User: How does this 71-residue minibinder sit on its target, the phenylacetate-CoA oxygenase subunit PaaJ from the Terrabacteria group?

Target: MGEEDVYRVLEQVHDPEIRAVNIVDLGMVWDVKASDHVVHVTLIPTFVGCSAQTIIQRVAESRLAAAFPDVRVAVDLNLSGSWHTDRISERGREALKQSGIAPPGKDLGDVACPFCGSRDAAMENLFASTSCRSLYYCRACHNPFEAFKPL

Starting binder: DEELEELKREFEEFFLELFLENIRNGGKISFQEIKREIYRKFYDKYPDYIDEIFELENKYREFWYEWYLNQ

This is the structural model for those sequences.
Amino acid sequence: MGEEDVYRVLEQVHDPEIRAVNIVDLGMVWDVKASDHVVHVTLIPTFVGCSAQTIIQRVAESRLAAAFPDVRVAVDLNLSGSWHTDRISERGREALKQSGIAPPGKDLGDVACPFCGSRDAAMENLFASTSCRSLYYCRACHNPFEAFKPL
Amino acid sequence: DEELEELKREFEEFFLELFLENIRNGGKISFQEIKREIYRKFYDKYPDYIDEIFELENKYREFWYEWYLNQ
Repeated sequence: MGEEDVYRVLEQVHDPEIRAVNIVDLGMVWDVKASDHVVHVTLIPTFVGCSAQTIIQRVAESRLAAAFPDVRVAVDLNLSGSWHTDRISERGREALKQSGIAPPGKDLGDVACPFCGSRDAAMENLFASTSCRSLYYCRACHNPFEAFKPL
Repeated sequence: DEELEELKREFEEFFLELFLENIRNGGKISFQEIKREIYRKFYDKYPDYIDEIFELENKYREFWYEWYLNQ
């Protein structure tokens, strides 16, 4: 059992809020150590304090344990590392766009609507309860959308 | 506050309708899409209660997460 087998399982673990995107494509997998007896995965949260991290950790542990029943599985969070939007794969960016989420621009005013591509959008709110994303309204297509906050 | 109680009732009815429709259709609607429907339904109607809408959204996100973990 090698690292590729672990990644195939992790690709089936999806963000609980944005179900089209998996955690590998979100760039949340920091490190994988695999042997015949042990799997140790380290995940990095997209922002410190995002509420989904514990859920993702538990689902990843459950899926890995089911896939490798005779192997000791541990999934930890790396809280000292830095997640950045460059870690999102091209598949991840496409899945996010299909879900109405744009990657961040250089600042909060530099976003493109994921539905129509227009940059004519206004920030409606910087939601602390929405965790790592801000809410925008597209003036061109009249859809609300979210974008990742600048780091 | 009579308007706040109306908001709470409308929010619960709206969320449950969306949640049950999602279940009938195979659970394909994400909470991300539900958040857009919440924006469309409530932000203009209750502009003085945005913080309360956030609290309701978070309450029902936790309900949705519990459902997600148990499927």

Model: It has no reliable predicted placement on PaaJ. All structures and binding effects here are computed, not measured, and reflect how a structure predictor judges the interface. Each step makes substitutions in the binder and is compared with the template, the best design so far.

User: Is Y65K predicted to strengthen or weaken the complex?

Model: Weaken it. A charged lysine replaces tyrosine in the binder's third helix, but neither version docks convincingly, so contacts cannot explain the drop.

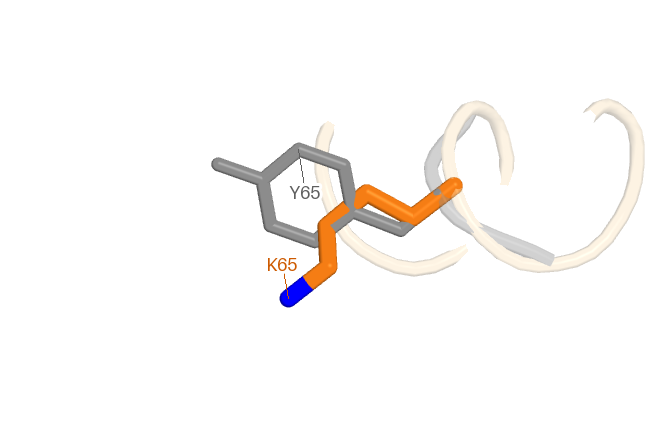
Y65K with the old binder overlaid on the new pose, old side chain gray and new orange, and no target residue (blue in these close-ups) near enough to draw. Dashes in these pictures mark polar contacts in a single prediction; a bond that most other predictions lack is treated as absent in the text.

User: Is the S30G variant predicted to be the better binder?

Model: No, predicted comparable. The loop glycine only grazes target Pro16, Glu17 and Arg19. The starting design remains the template.

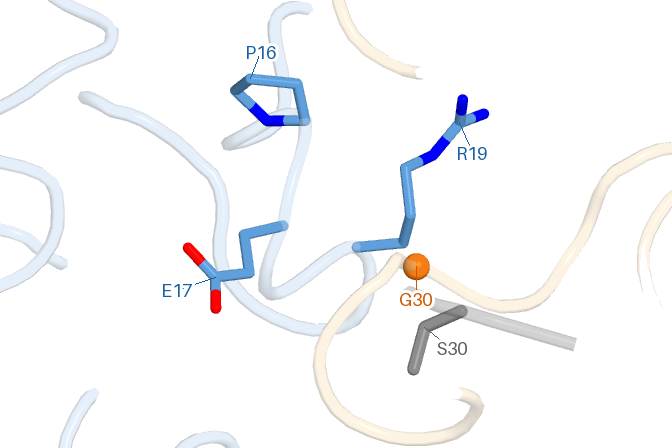
S30G beside target Pro16, Glu17 and Arg19.

User: Predicted gain, loss or no change from P47R, I53M and Y65L together?

Model: A large gain, and this becomes the template. The binder now has a defined pose. Arg47, in its second helix, forms a salt bridge with target Glu124, while Leu65 rests against target Pro16 and Ile55. Met53 makes no lasting contact. Removing a proline may also steady the helix, but no single substitution can take the credit.

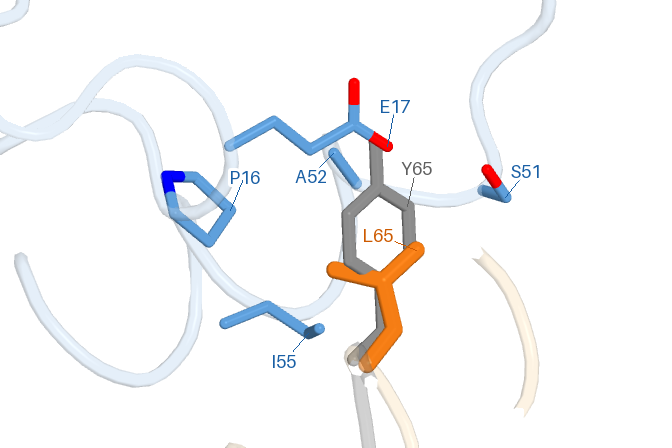
Y65L near target Pro16, Glu17 and Ile55.

User: Is E57M expected to be harmful or helpful?

Model: Neither; roughly neutral, so Glu57 stays. In the third helix, it hydrogen-bonds to target Ser129 but lies near the like-charged target Glu146. Methionine gives up the bond and the repulsion while still touching Ser129, and binder Lys35 gains a bond to that serine. These effects may cancel.

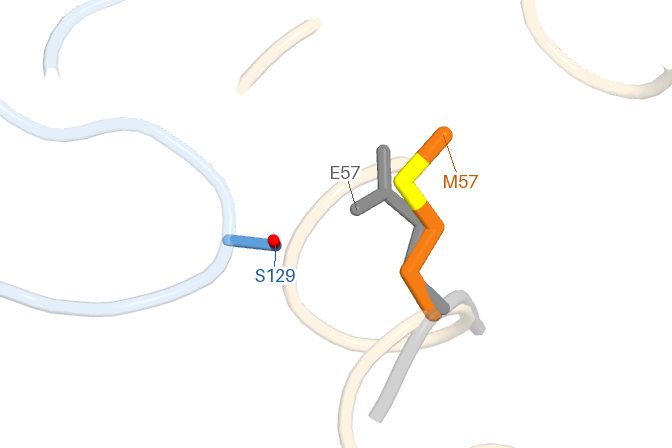
E57M beside target Ser129.

User: Describe the change in predicted affinity from F31Q.

Model: Predicted affinity falls sharply, and the pose becomes uncertain. Phe31, in the binder's second helix, only brushes target Glu17, which hardly explains this. Its ring may support the binder's own fold.

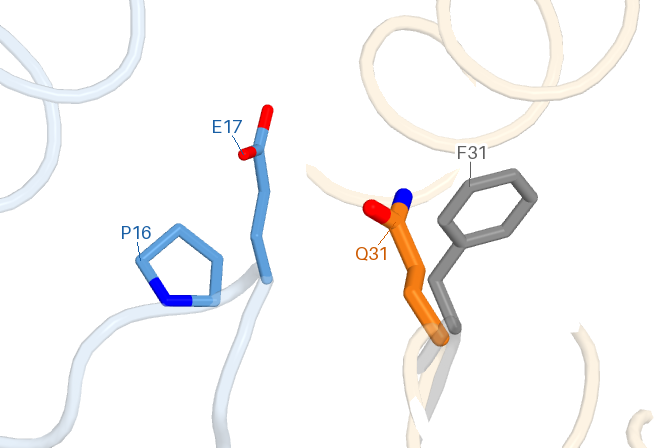
F31Q near target Pro16 and Glu17.

User: Does E57N strengthen or weaken the modelled complex?

Model: It weakens it greatly, leaving no dependable pose. Since methionine is tolerated, losing glutamate's charge or its bond to target Ser129 is not explanation enough. Asparagine is shorter and less suited to helices than either, which may be the problem.

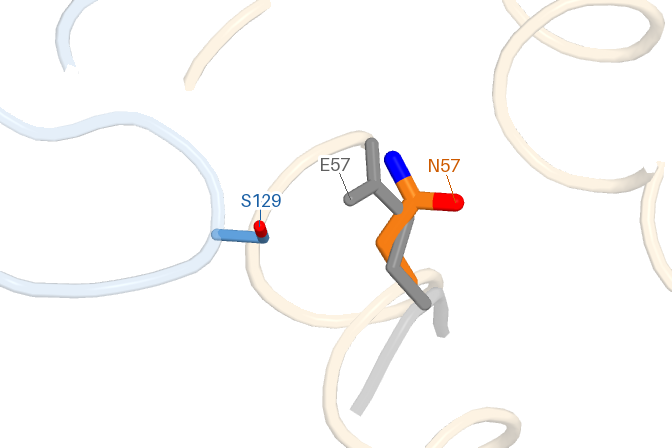
E57N beside target Ser129.

User: Is the R47T variant predicted to bind better?

Model: No, predicted worse. The short, neutral threonine scarcely reaches target Glu124, so the salt bridge goes, as does binder Tyr43's contact with target Pro144. This suggests that Arg47 contributes to the earlier gain.

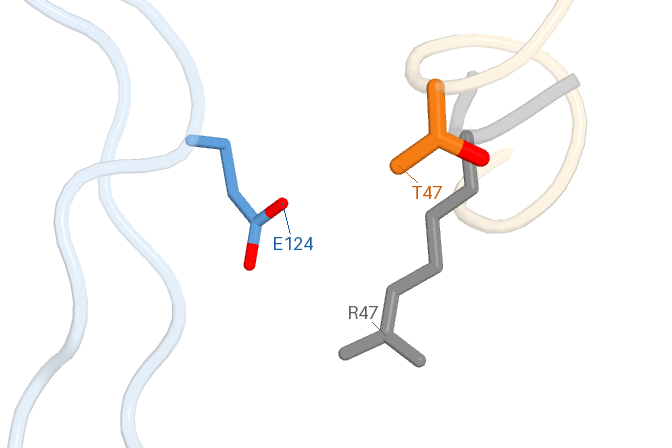
R47T beside target Glu124.

User: Gain, loss or no change in the prediction for R61M?

Model: A large loss. Arg61, in the binder's third helix, lies against target Glu17 and forms a salt bridge with it. With methionine, long but uncharged, the binder no longer settles in place, so the charge pairing probably matters.

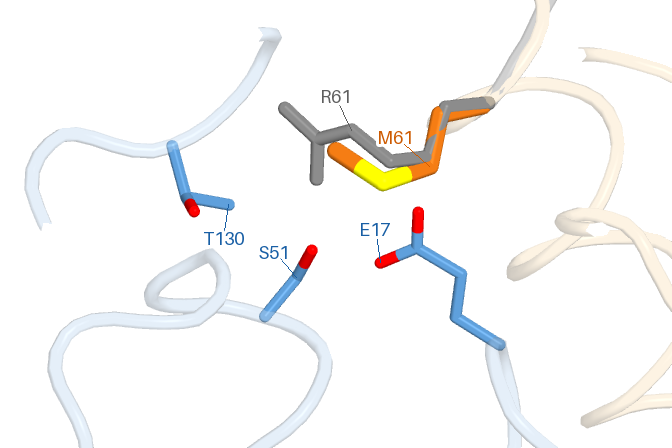
R61M near target Glu17, Ser51 and Thr130.

User: Are Y43A, R61G and L69R together predicted to harm or help?

Model: Harm, severely, with no trustworthy pose left. In the template, Tyr43 hydrogen-bonds to target Glu124 and leans on Tyr137 and Pro144, while Leu69 meets target Ile55 and Arg58. The variant removes the ring, drops Arg61's salt bridge and could bring like charges together at Arg58. Their shares cannot be separated.

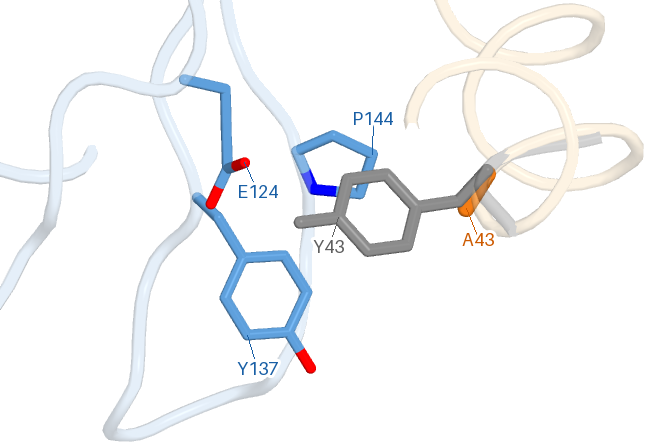
Y43A overlaid on the template's pose, with target Glu124, Tyr137 and Pro144.

User: What happens to predicted affinity with I29L, L65Q and L69T?

Model: It falls steeply, and the placement becomes unreliable. The binder's loop residue Ile29 only skims target Arg19, but both leucines cover target Ile55. Making them polar plausibly spoils that hydrophobic patch, though I29L may contribute too.

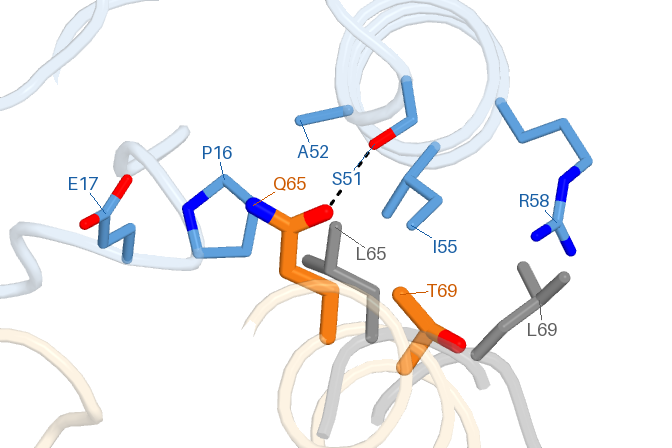
L65Q and L69T near target Pro16, Ile55 and Arg58.

User: Do R40N, Y43R and Y68I strengthen or weaken the predicted complex?

Model: They weaken it. Binder position 40 loses its hydrogen bond to target Asn143. Arg43 bonds to target Asn143 and the His142 backbone, abandoning the tyrosine's partners Glu124, Tyr137 and Pro144. Ile68 keeps target Ile55 but loses Pro16, and Arg47's salt bridge disappears. The new bonds apparently fail to compensate.

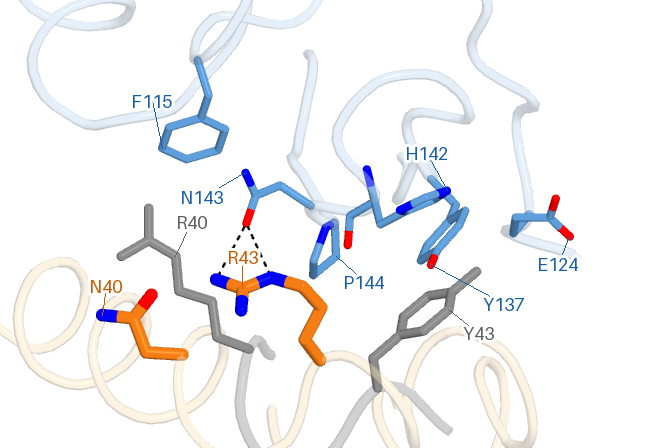
Y43R and R40N among target Glu124, Tyr137, His142, Asn143 and Pro144.

User: Is S30G predicted to give the better binder on the current template?

Model: Yes, predicted better, and it is carried forward. Serine rests against target Arg19, whereas glycine hardly touches the target. However, binder Phe31 gains a backbone-to-backbone hydrogen bond with target Glu17, and binder Glu33 bonds to target Ser99, although Gln32 loses its bond to target Arg133. Glycine's flexibility may let the loop seat better, a benefit that perhaps needs an already docked binder.

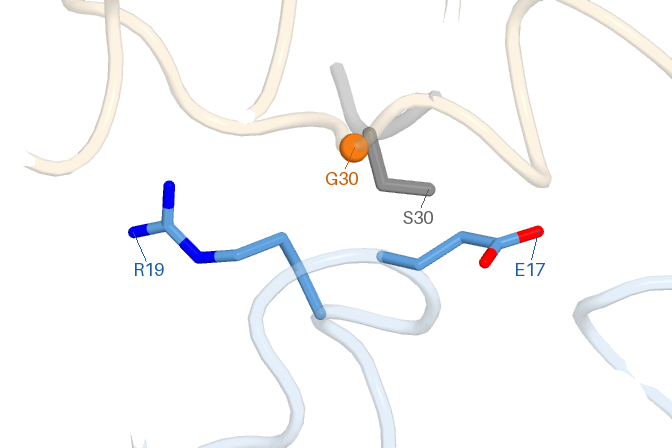
S30G beside target Glu17 and Arg19.

User: Is F54D a predicted gain, a loss or no change?

Model: A large loss. Phe54, in the binder's third helix, nestles against target Ala128, Ser129 and Leu135. Aspartate trades this for a hydrogen bond to target Thr130, and binder Glu57 loses hold of Ser129. A charge is probably costly on this partly hydrophobic surface.

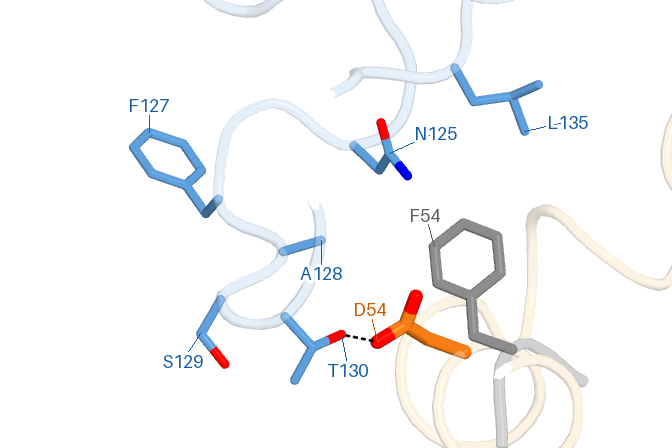
F54D near target Ala128, Ser129, Thr130 and Leu135.

User: Is G30D harmful or helpful to the modelled complex?

Model: Harmful. Aspartate touches more than glycine does, meeting target Glu17, Ile18 and Arg19 and bonding to the Arg19 backbone. Yet binder Gln32 and Glu33 lose their bonds to target Ser99. As with serine, a side chain here may shift the neighboring helix unfavorably.

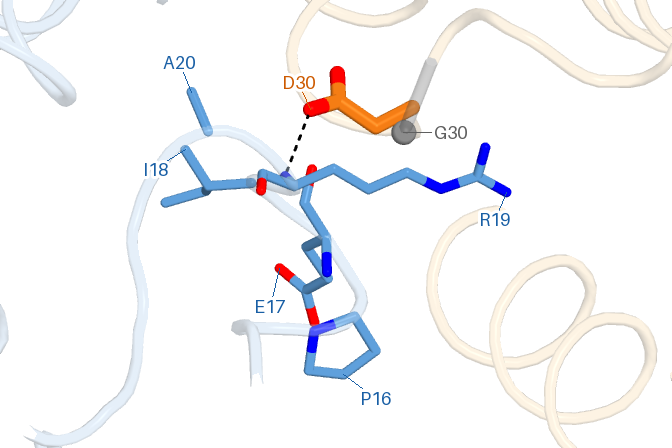
G30D beside target Glu17, Ile18 and Arg19.

User: How does predicted affinity respond to F31L, R47Y and F54M?

Model: It drops sharply, with no credible pose. Tyr47 cannot form the salt bridge to target Glu124, and the binder's rings at 31 and 54 are both gone. Phe31's bond to target Glu17 uses only backbone, so any cost of leucine is probably indirect. The blame cannot be divided.

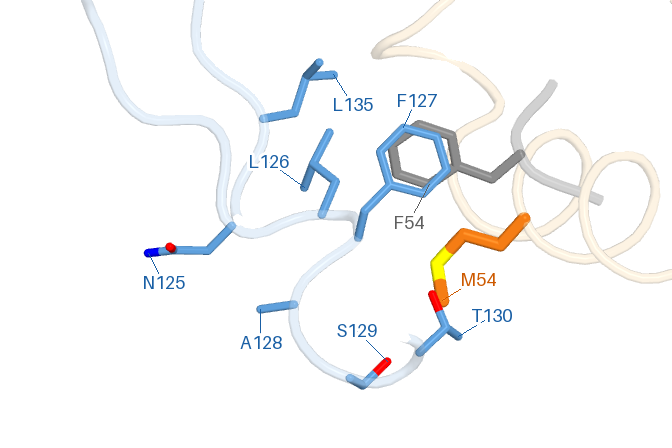
F54M near target Ala128, Ser129 and Leu135.

User: Is F54I alone expected to strengthen or weaken the complex?

Model: Strengthen it, making this the template. Isoleucine contacts target Asn125 instead of Ala128, Ser129 and Leu135. Binder Gln32 regains its bond to target Arg133 and Lys35 bonds to target Ser129, while some other hydrogen bonds lapse. A compact side chain that stays hydrophobic may let the helices settle better.

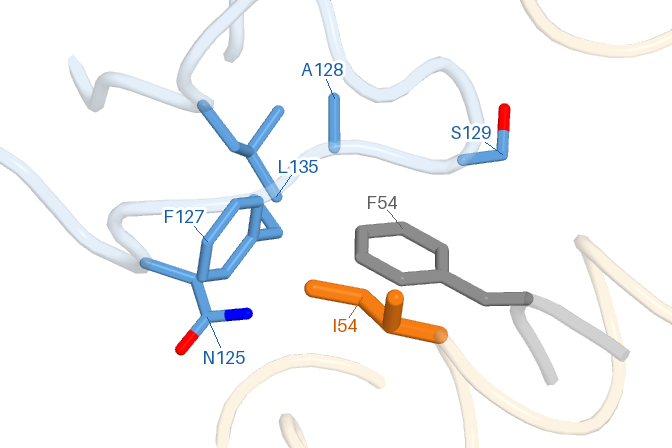
F54I near target Asn125, Ala128, Ser129 and Leu135.

User: Is the W64Y variant predicted to be the better binder?

Model: No, predicted far worse. Trp64, in the binder's third helix, covers target Pro16 and Glu17, whereas the smaller tyrosine just grazes Pro16 and Arg19. Binder Arg36 also loses target Ser99, Gly100 and Pro144. The broad indole ring seems to help position the whole binder.

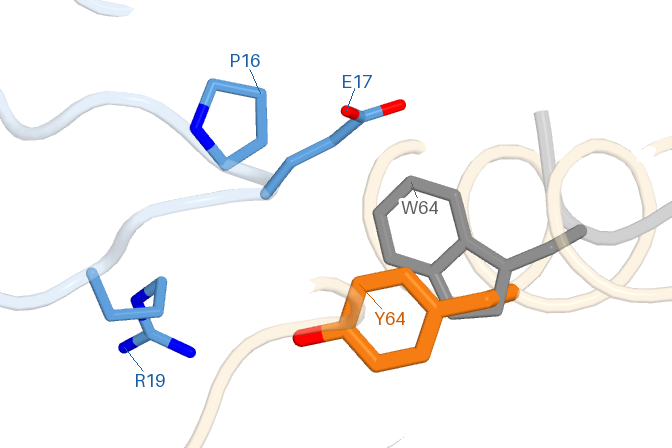
W64Y near target Pro16, Glu17 and Arg19.

User: Predicted gain, loss or no change from Q32K, Y39S and L69F?

Model: A large loss, and the docking becomes uncertain. Binder Gln32 fits against target Ile18 and Ile101 and hydrogen-bonds to Glu17, Ser99, Arg133 and Glu146, a network that lysine probably cannot reproduce. Serine lacks Tyr39's reach to target Leu135 and Pro144, and Phe69 may crowd target Ile55. Any of them could be responsible.

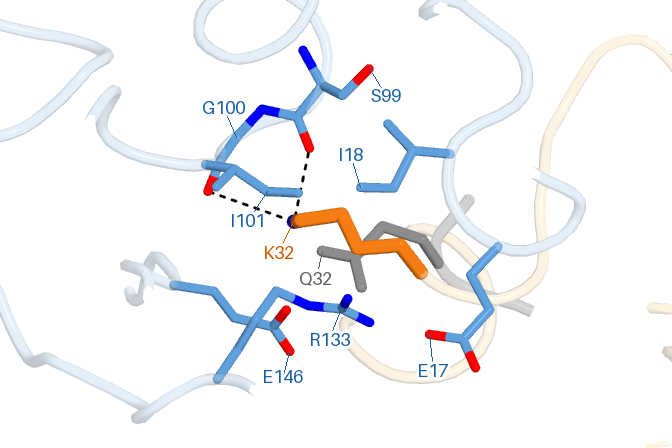
Q32K among target Glu17, Ile18, Ser99, Ile101, Arg133 and Glu146.

User: Which design is best overall?

Model: The one carrying S30G, P47R, I53M, F54I and Y65L. It has a confident modelled interface and is predicted to bind far better than the start.

Final binder: DEELEELKREFEEFFLELFLENIRNGGKIGFQEIKREIYRKFYDKYRDYIDEMIELENKYREFWLEWYLNQ

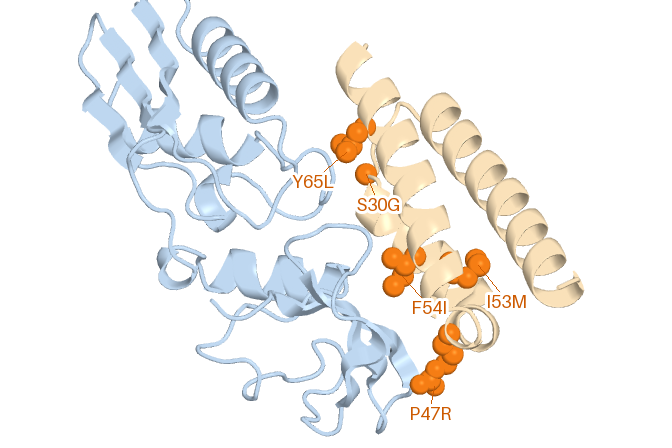
The final complex, with the target pale blue, the binder pale orange and the changed side chains as orange spheres.

User: What does this target want from a binder?

Model: The predictions favor arginines at binder positions 47 and 61, paired with target Glu124 and Glu17, and tryptophan at 64 over target Pro16. They also favor glycine at 30, phenylalanine at 31, isoleucine at 54 and a long, helix-friendly residue at 57.

Other positions carry the modelled interface but lack single-substitution evidence. Binder Gln32, Lys35 and Arg36 supply polar bonds, Tyr39 and Tyr43 cover target Leu135 and Pro144, and Leu65, Tyr68 and Leu69 line the surface around target Pro16, Glu17 and Ile55.

The predictions disfavor neutralizing either salt-bridging arginine, shrinking Trp64, making the hydrophobic positions polar, and placing aspartate at 30 or 54 or asparagine at 57, even where a new hydrogen bond appears.